Designing a minibinder against a helical face of a bacterial histidine kinase

The binder covers a largely helical surface of a bacterial histidine kinase, where leucine, isoleucine, methionine and aromatic side chains form an oily strip bordered by charged residues and nearby loops. All structures and binding outcomes here come from computation, and none has been measured.

The target sequence is: MSNPSTLGEFILANLEPILMEWESFARTIEPPALTMDDDALRDHAREMLLTVAHDLRQSQTEEQQSLKAQGQGGTKRGPTAAETHAEARLLSGYTVEQLVSEYRALRASVLRLWTDATERAPSDLHECTRFNEAIDQALAESVARYARMVKQSQNMFLAILGHDLRNPLGAIISGASFMMGASDLSPKYMLVSTRMYTSGQRMSKLINDLIDFTRTHQGTGIPVRLSGGNFMEVCRNVVAELQISHPDRAIELTGPGAIELLFDNGRMAQVMSNLIGNALQYGAADAPVGVVVQRDAAHVRIAIHNNGPILEPGQLIRVFEPFMRFAATEPGQEIHSTNLGIGLYIAREIVHAHGGMIAVESIAGEGTTFTISLPVPAAR

The starting design, two helices joined by an acidic loop, is: MLSDFIFFFLYELLEEVDEVLPLIPTADDDDDDDDDFRELAEEFRELLELVREILEPFFEEERR

Structure prediction before any mutation:
């Protein structure tokens, strides 16, 4: 019958040819066999085409553009067709690249059929521009939903790892610690019990670091629960624990007998463990790791110092980046399977969550010092 | 992508499992073991094997 004069009208009049060409492309992508059937995929594409056609017919009138900016955002009540399609494709095993390729094919199918069927008048450029904008909007909605669902799936997997492995690992660590205290355990079984203990702790640390890292990428930061406590007791406990793990190393803690502060006990223990552990790993084996805690009216300052190879200025700028390792250092084979180069990053994030700062200095002949500064709330 | 960082953490976890699992005694190795030690070692071995079973297919699919 009559050829449609607008692209929106053309799409409505030619839905089936467009869907057939699009469906032919979609069949060339090999999705998992246990996924949604072709009818469901076609229905999602149909809904997207109808949405685009409707938008094009509204965008044809200049005054509709202003009203759309004011009123269109308030009428959406559920997922858009683009979002629903993204969900279906993710569940069908499609990559984001395949999802994008489907939108590319839809764009090409519509424009090719339109060009073949119609005259090329000046208004065709405006119609094609508006169509491309509508497809770009649908693509943006699809990619955003796809990315959010992938992130939610990853967060759920991480939650299962943390929850389902934490209790068994805790039981193994506790049992191994108990066996190591037994006076009648053979040297062979003492060695194995010690290995179970250290490996259980390494696995637990990897899982916890993964959870913490994921939280920093969600933009919420690491949660802290501030409560009153003696900060020097945290330092003494961490040093004692690390001294047991490193009986041949000297760790020297200097500071007041007590410092009362609002902080998260477990998180600051994690900070101290990460920084002192770093000093033990990269510091000279025959020199002590120094920990100096000082307080003034406004701040508590903690300095963790080690001797050994210094950091170059370029390394200092990036020392707190995740996965950063000091490749210029070669003190032999440091076999620390739990050391992914993330401990300093996590430590800084925790210090920032307390409203504090962390800095580093590395000076030839003097060594490397990490300095934490925590604010002291003003007394009123 | 976020999965690159998650992949590195999971890879390190799998490497720890693979490094430690051969060191954990089986019930057949030690006739005069403490029953409590043997039970703990079996629990840890089963946990390590479970973690490996969960993680290995993920890395095999990534290679393909």
């Amino acid at each position: 019958m009559s050829n449609p004069s607008t692209l929106g009208e053309f799409i409505l009049a030619n839905l089936e040819p467009i869907l057939m060409e699009w469906e032919s492309f979609a069949r060339t992508i090999e999705p998992p066999a246990l996924t949604m059937d072709d009818d469901a995929l076609r229905d999602h594409a149909r809904e997207m085409l109808l949405t685009v056609a409707h938008d094009l017919r509204q965008s044809q009138t200049e005054e509709q553009q202003s009203l759309k900016a004011q009123g269109q955002g308030g009428t959406k009540r559920g997922p858009t067709a683009a979002e629903t399609h993204a969900e279906a494709r993710l569940l069908s095993g499609y990559t984001v690249e395949q999802l994008v390729s489907e939108y590319r094919a839809l764009r090409a199918s519509v424009l090719r059929l339109w060009t073949d069927a119609t005259e090329r008048a000046p208004s065709d450029l405006h119609e094609c521009t508006r169509f491309n904008e509508a497809i770009d909007q649908a693509l943006a909605e699809s990619v955003a939903r796809y990315a959010r669902m992938v992130k939610q799936s990853q967060n759920m997997f991480l939650a299962i790892l943390g929850h389902d492995l934490r209790n068994p690992l805790g039981a193994i660590i506790s049992g191994a610690s108990f066996m190591m205290g037994a006076s009648d355990l053979s040297p062979k079984y003492m060695l194995v019990s010690t290995r179970m203990y250290t490996s259980g702790q390494r696995m637990s640390k990897l899982i916890n670091d993964l959870i913490d890292f994921t939280r920093t990428h969600q933009g919420t930061g690491i949660p802290v629960r501030l409560s009153g406590g003696n900060f020097m007791e945290v330092c003494r406990n961490v040093v004692a624990e690390l001294q047991i793990s490193h009986p041949d190393r000297a760790i020297e803690l200097t500071g007041p007998g007590a410092i009362e502060l609002l902080f998260d006990n477990g998180r600051m223990a994690q900070v101290m463990s990460n920084l002192i552990g770093n000093a033990l790993q990269y510091g000279a084996a025959d020199a002590p790791v120094g920990v100096v805690v000082q307080r003034d009216a406004a701040h508590v300052r903690i300095a963790i110092h080690n001797n050994g190879p210094i950091l170059e200025p370029g390394q200092l700028i990036r020392v707190f980046e995740p996965f950063m390792r000091f490749a210029a250092t070669e003190p032999g084979q440091e076999i620390h399977s739990t050391n992914l180069g993330i401990g300093l990053y996590i430590a800084r994030e925790i210090v920032h969550a307390h409203g504090g700062m962390i800095a580093v200095e590395s000076i030839a002949g003097e060594g490397t010092t990490f300095t934490i500064s925590l604010p002291v709330p003003a007394a009123r | 992508m976020l999965s690159d960082f998650i992949f590195f953490f999971l890879y390190e976890l799998l490497e720890e499992v693979d490094e430690v699992l051969p060191l954990i005694p089986t019930a057949d190795d030690d006739d005069d073991d403490d029953d409590d030690f043997r039970e703990l070692a079996e629990e840890f071995r089963e946990l390590l094997e479970l973690v490996r079973e969960i993680l290995e297919p993920f890395f095999e699919e990534e290679r393909r």

Below, residues numbered up to 64 belong to the binder, and those with higher numbers belong to the target. Each mutant is made from, and compared with, the baseline: the best design so far, initially the starting one.

1. This mutant combines F9Y, E19M and E43I. In the first helix, F9 nestles among target D209, L210, F213, F323, L340 and I342, and E19 forms a salt bridge with R195; in the second, E43 grazes I172. The mutant is a far poorer predicted binder, and the baseline stays. No reliable bound structure emerges, so its contacts are unknown. Burying a hydroxyl in a mostly nonpolar pocket and losing a charge pair could both be costly.

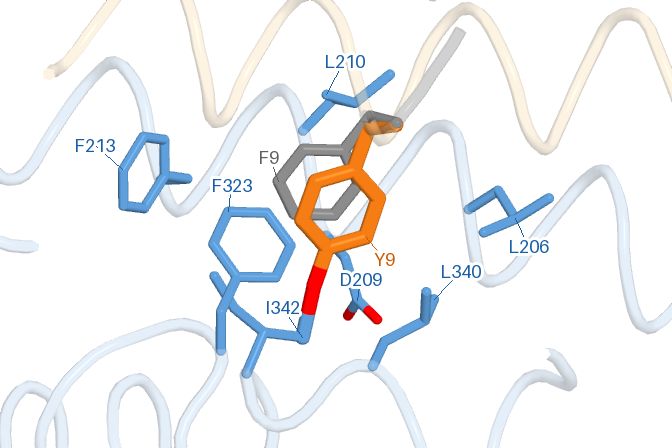
Binder change F9Y, with the old side chain in gray, the new one in orange, and target residues including L210, F213, F323 and I342 in blue. Dashes in these pictures mark polar contacts in a single prediction; the description keeps to bonds found in a majority of the models.

2. Next come D33G, F37L and L47F. Loop residue D33 hydrogen-bonds to target Y189, while in the second helix F37 rests on Y189 and V192, and L47 on P168 and L169. The changes are predicted to impair binding and are dropped. G33 loses the hydrogen bond, and L37 trades V192 for M179. F47 reaches additionally to L165, I172 and M203, but L40 leaves I172 and I24 leaves M196. A weakened hold around Y189 may outweigh whatever the new ring adds.

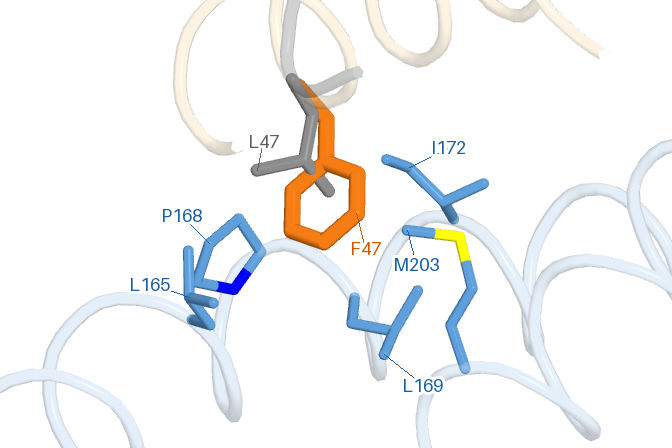
Binder change L47F beside target L165, P168, L169, I172 and M203.

3. Here E19M is paired with A41Q. E19 has its salt bridge to target R195, and A41, in the second helix, only brushes M196. The result is a poorer predicted binder, so neither is kept. M19 finds no lasting partner; Q41 reaches V192, while I24 loses M196 and L40 loses A176. Giving up a charge pair for nothing is a plausible cost, though the longer glutamine may also disturb its neighbors.

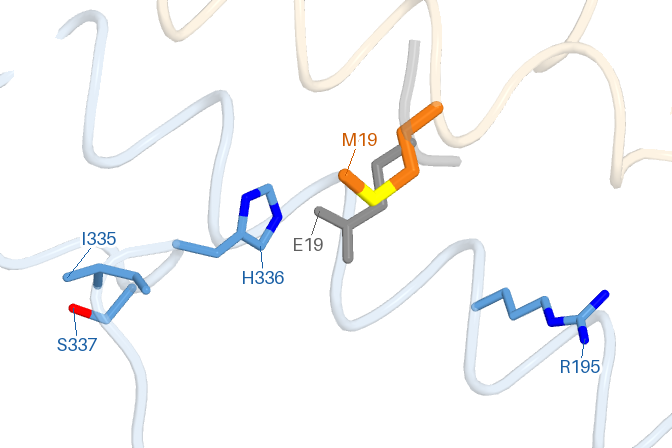
Binder change E19M near target R195, I335, H336 and S337.

4. E16D and L40F alter both helices. E16 hydrogen-bonds to target S199 and lies against R202 and M203; L40 fits against I172, G175, A176 and M196. Together they are predicted to impair binding severely, leaving the baseline in place. The complex cannot be modelled with confidence. Aspartate keeps the charge but may fall short of S199, and a rigid ring may not fit where glycine and alanine let the target helix come close.

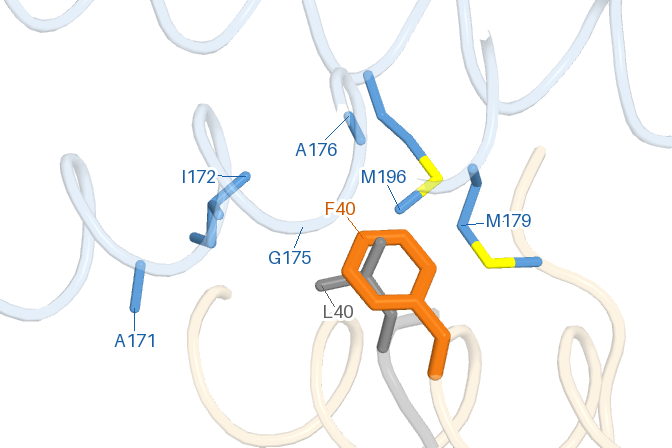
Binder change L40F facing target I172, G175, A176 and M196.

5. The changes are F5D, D33W and A41F. Near the binder's N terminus, F5 packs against target F213 and F323; D33 bonds to Y189, and A41 skims M196. This is a much poorer predicted binder and is discarded. With no dependable placement to inspect, any explanation is tentative, but a carboxylate is an unpromising replacement for a ring between aromatic partners. The two bulky additions could also cause crowding.

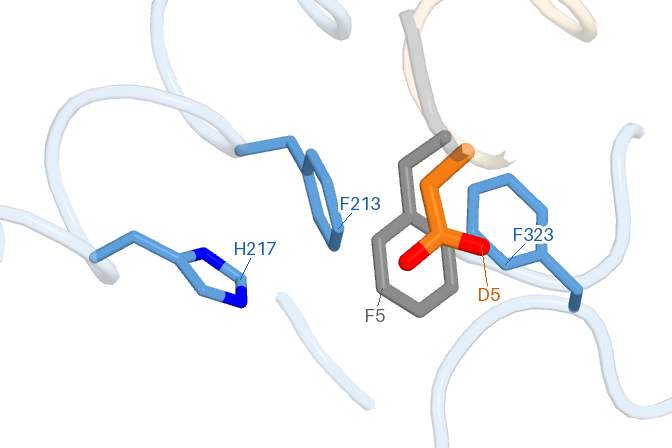
Binder change F5D beside target F213, H217 and F323.

6. L10E and D34F accompany L47F. In the baseline, first-helix L10 touches target F157, loop residue D34 scarcely meets M179, and L47 covers P168 and L169. The set is predicted to impair binding greatly and is not retained. The binder shifts: F34 finds Y189, F47 adds L165 and I172, and D29 pairs with K188. However, E10 has no stable contact, and F9, V20 and L23 lose L340, S199 and R195, respectively. A charge beside the oily F157 patch may unsettle the first helix.

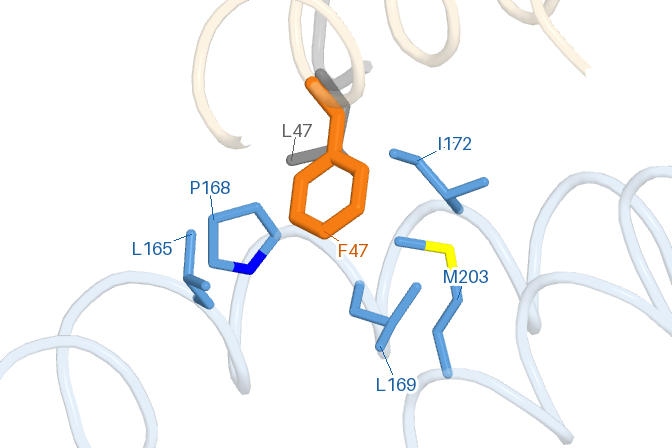
Binder change L47F near target L165, P168, L169 and I172, with the baseline binder superimposed on the mutant's position.

7. This mutant carries F5V, D36I and F44V. F5 lies on target F213 and F323; in the second helix, D36 is at the fringe of M179, and F44 spans I172, M196 and M203. A far poorer predicted binder results, and the baseline holds. Its position on the target is uncertain. Valine is hydrophobic but much smaller than phenylalanine, so it probably leaves gaps, and β-branched residues such as valine and isoleucine are less suited to helices than leucine is.

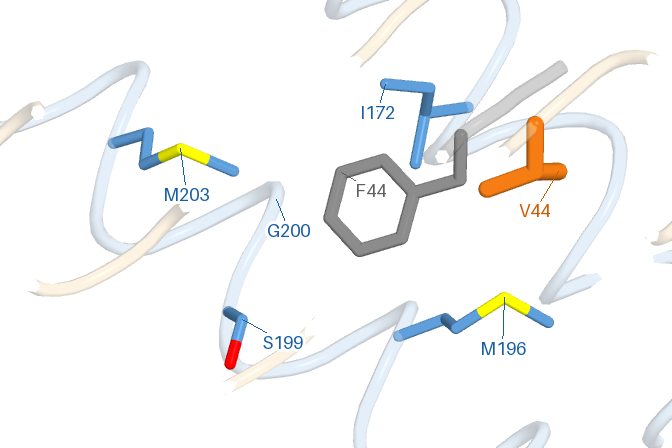
Binder change F44V among target I172, M196 and M203.

8. E12A, D33E and F44W are tested together. First-helix E12 lies along target L206 and L340, D33 bonds to Y189, and F44 contacts I172, M196 and M203. The mutant is a poorer predicted binder and is set aside. A12 retains only L206, and E33 meets Y189 through a backbone hydrogen bond. W44 touches I172, M196 and S199 but not M203, which L48 also loses. Despite small gains along the first helix, the larger ring may sit awkwardly among these particular neighbors; trimming E12 could matter as well.

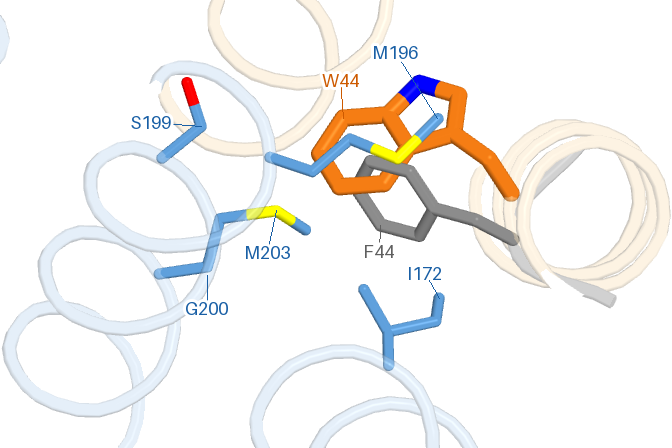
Binder change F44W beside target I172, M196, S199 and M203.

9. Two leucines are replaced in L23E and L47A. L23, late in the first helix, leans on target R195, and L47 sits over P168 and L169. The pair is predicted to impair binding sharply, so both leucines stay. No trustworthy complex is obtained. Although glutamate could in principle pair with arginine, it offers less nonpolar surface for packing, and alanine may be too short to reach P168.

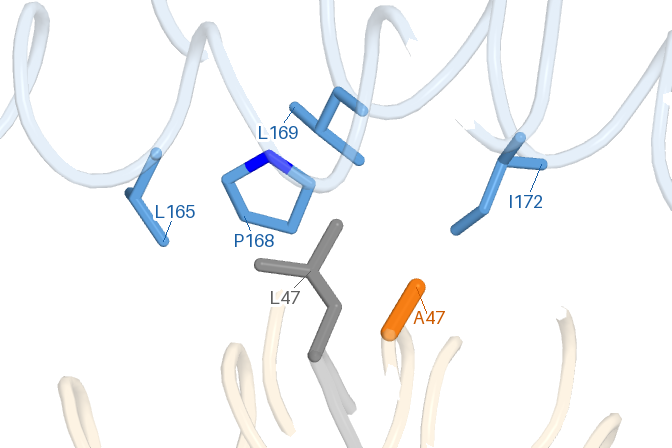
Binder change L47A opposite target L165, P168, L169 and I172.

10. L47F now comes with L23S and D30R. L47 contacts target P168 and L169, L23 contacts R195, and loop residue D30 has no regular partner. This combination is a poorer predicted binder and goes no further. S23 still touches R195, and R30 remains unengaged. F47 adds L165 and I172, and L50 gains L165, but L40 loses I172 as in mutant 2. The ring may compete with its neighbor for that surface, although L47F is never tested alone.

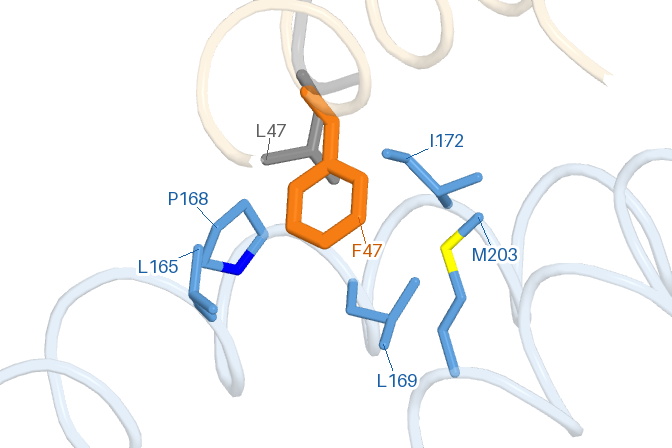
Binder change L47F with target L165, P168, L169, I172 and M203.

11. E12F, L13S and E19L all fall in the first helix. E12 touches target L206 and L340, L13 packs against M203 and L206, and E19 pairs with R195. They are predicted to impair binding heavily and are rejected. The model offers no credible docked arrangement. Serine probably leaves a poorly filled, polar spot on the hydrophobic strip, while the other changes remove acids near the target's arginines.

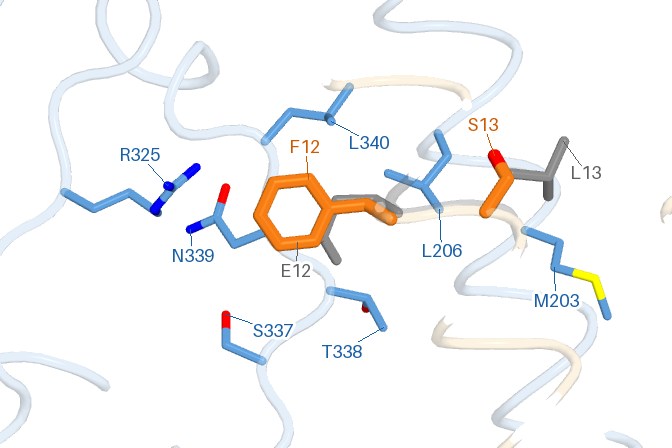
Binder changes E12F and L13S near target M203, L206 and L340.

12. The next set is E12Y, I24W and F37I. E12 rests on target L206 and L340, I24 at the start of the loop on M196, and F37 on Y189 and V192. The baseline survives, as this is a much poorer predicted binder. Its contacts cannot be assigned reliably. Large rings at 12 and 24 may lack room, and isoleucine, like leucine earlier, may be an inadequate substitute for the flat face of F37.

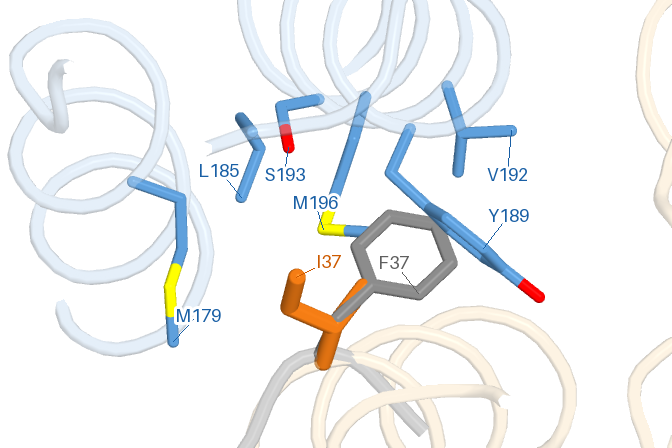
Binder change F37I among target M179, Y189, V192 and M196.

13. L10Y is combined with E43G. L10 packs against target F157, whereas E43 has only a glancing contact with I172. These changes are predicted to impair binding and are not adopted. Y10 meets L210 instead of F157, and G43 remains marginal. The contacts explain little; leaving F157 may hurt, or glycine's flexibility may loosen the second helix.

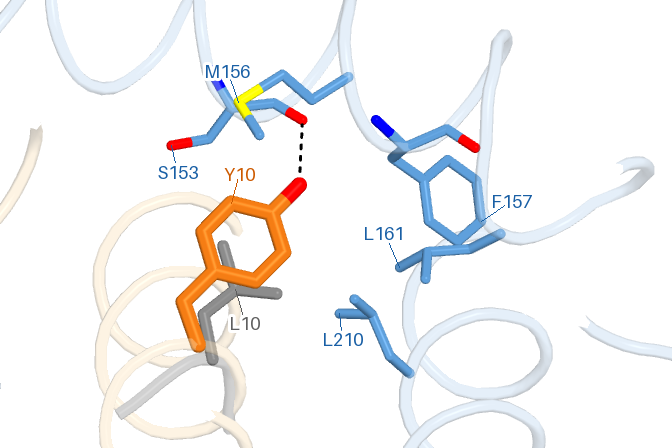
Binder change L10Y near target F157, L161 and L210, with the baseline binder overlaid on the mutant's position.

14. F5W, F9M and L13I swap one hydrophobic residue for another along the first helix. F5 touches target F213 and F323, F9 fills the adjoining pocket that includes I342, and L13 touches M203 and L206. The mutant is a poorer predicted binder, so the original residues remain. W5 adds P322, M9 loses I342, and I13 exchanges M203 for I207. F8, L10 and V51 also gain contacts. Shape may count for more than added contacts here, with flexible methionine filling the pocket less well than a ring.

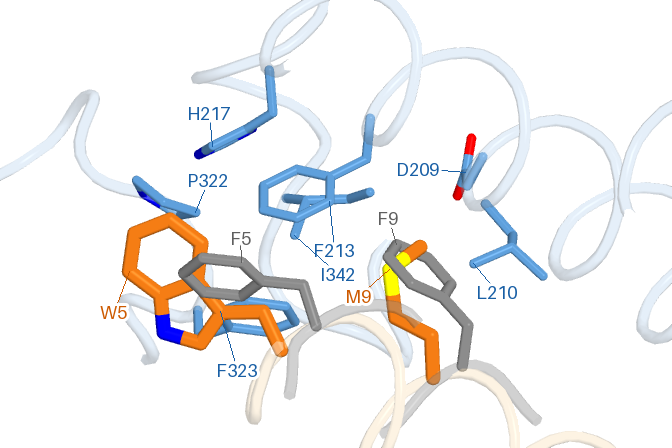
Binder changes F9M and F5W beside target L210, F213, P322, F323 and I342.

15. L23F, F44W and L48F each add aromatic bulk. L23 lies on target R195, F44 on I172, M196 and M203, and second-helix L48 on M203. The combination is predicted to improve binding and becomes the baseline. The binder shifts, and W44 hydrogen-bonds to the backbone of I172 while packing against I172, A176, V192, S193 and M196. F48 meets I172 and M196, and F23 adds L191 and V192. L40 gives up I172 and A176, while L13, V17 and V20 gain I207, M203 and M196, respectively. Since F44W also appears in mutant 8, its value seems to depend on its companions, which may let the indole settle between the target helices.

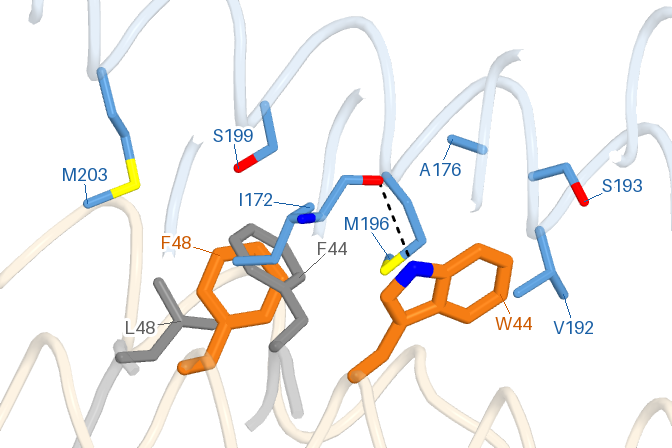
Binder changes F44W and L48F among target I172, A176, V192, S193 and M196.

16. L47N and F58L are made on this new baseline, where L47 touches target P168, A171 and I172, and F58, late in the second helix, touches F157. This is a better predicted binder, and both changes are kept. N47 retains P168 and I172, L58 contacts I160 as well as F157, and L55 gains L165. Leucine may seat the helix end more snugly, while asparagine may offer enough reach without a ring's bulk. Their separate contributions are unknown.

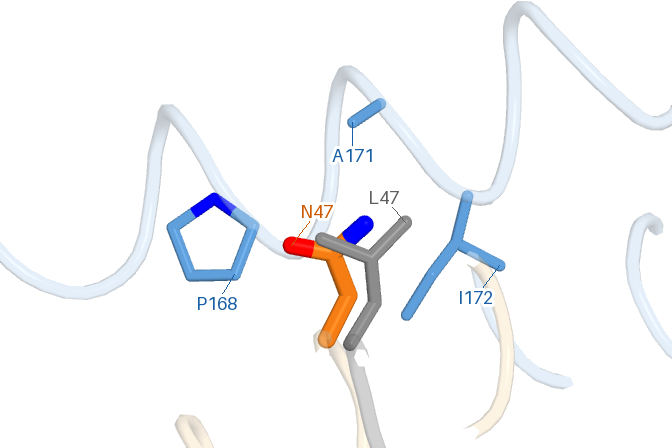
Binder change L47N beside target P168, A171 and I172.

The best design overall is mutant 16, carrying L23F, F44W, L47N, L48F and F58L. It is a far better predicted binder than the starting design, and its interface is modelled with confidence.

Its sequence is: MLSDFIFFFLYELLEEVDEVLPFIPTADDDDDDDDDFRELAEEWRENFELVREILEPLFEEERR

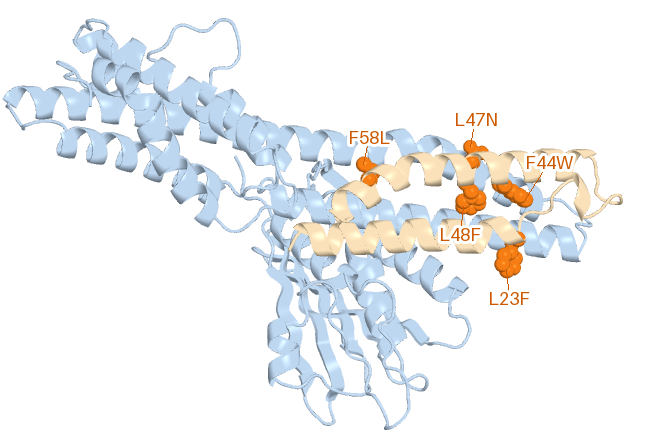
The whole final complex, with the target in pale blue, the binder in pale orange, and side chains that differ from the start as orange spheres.

What this target wants from a binder, judging from changes always made in groups, is closely fitted hydrophobic packing with charged edges. On the first helix, the predictions favor phenylalanines at 5 and 9 against the target surface around F213 and F323, and leucines at 10 and 13, the latter on M203, L206 and I207. On the second, they favor F37 against Y189 and V192, leucine at 40 beside G175, and W44 between I172 and M196 when accompanied by F48 and first-helix F23. A medium-sized residue at 47, which can be polar, and leucine at 58 complete that face.

At the edges, the predictions favor keeping the binder's acids. In the final model, E12 pairs with target R202, E16 with R195 and R202, and D30 and D33 with K188; every mutant lacking E19 also fares worse. They disfavor charged or small side chains at the hydrophobic anchors, rings at 12, 40 or 47, and glycine in a helix, at least in the combinations tried.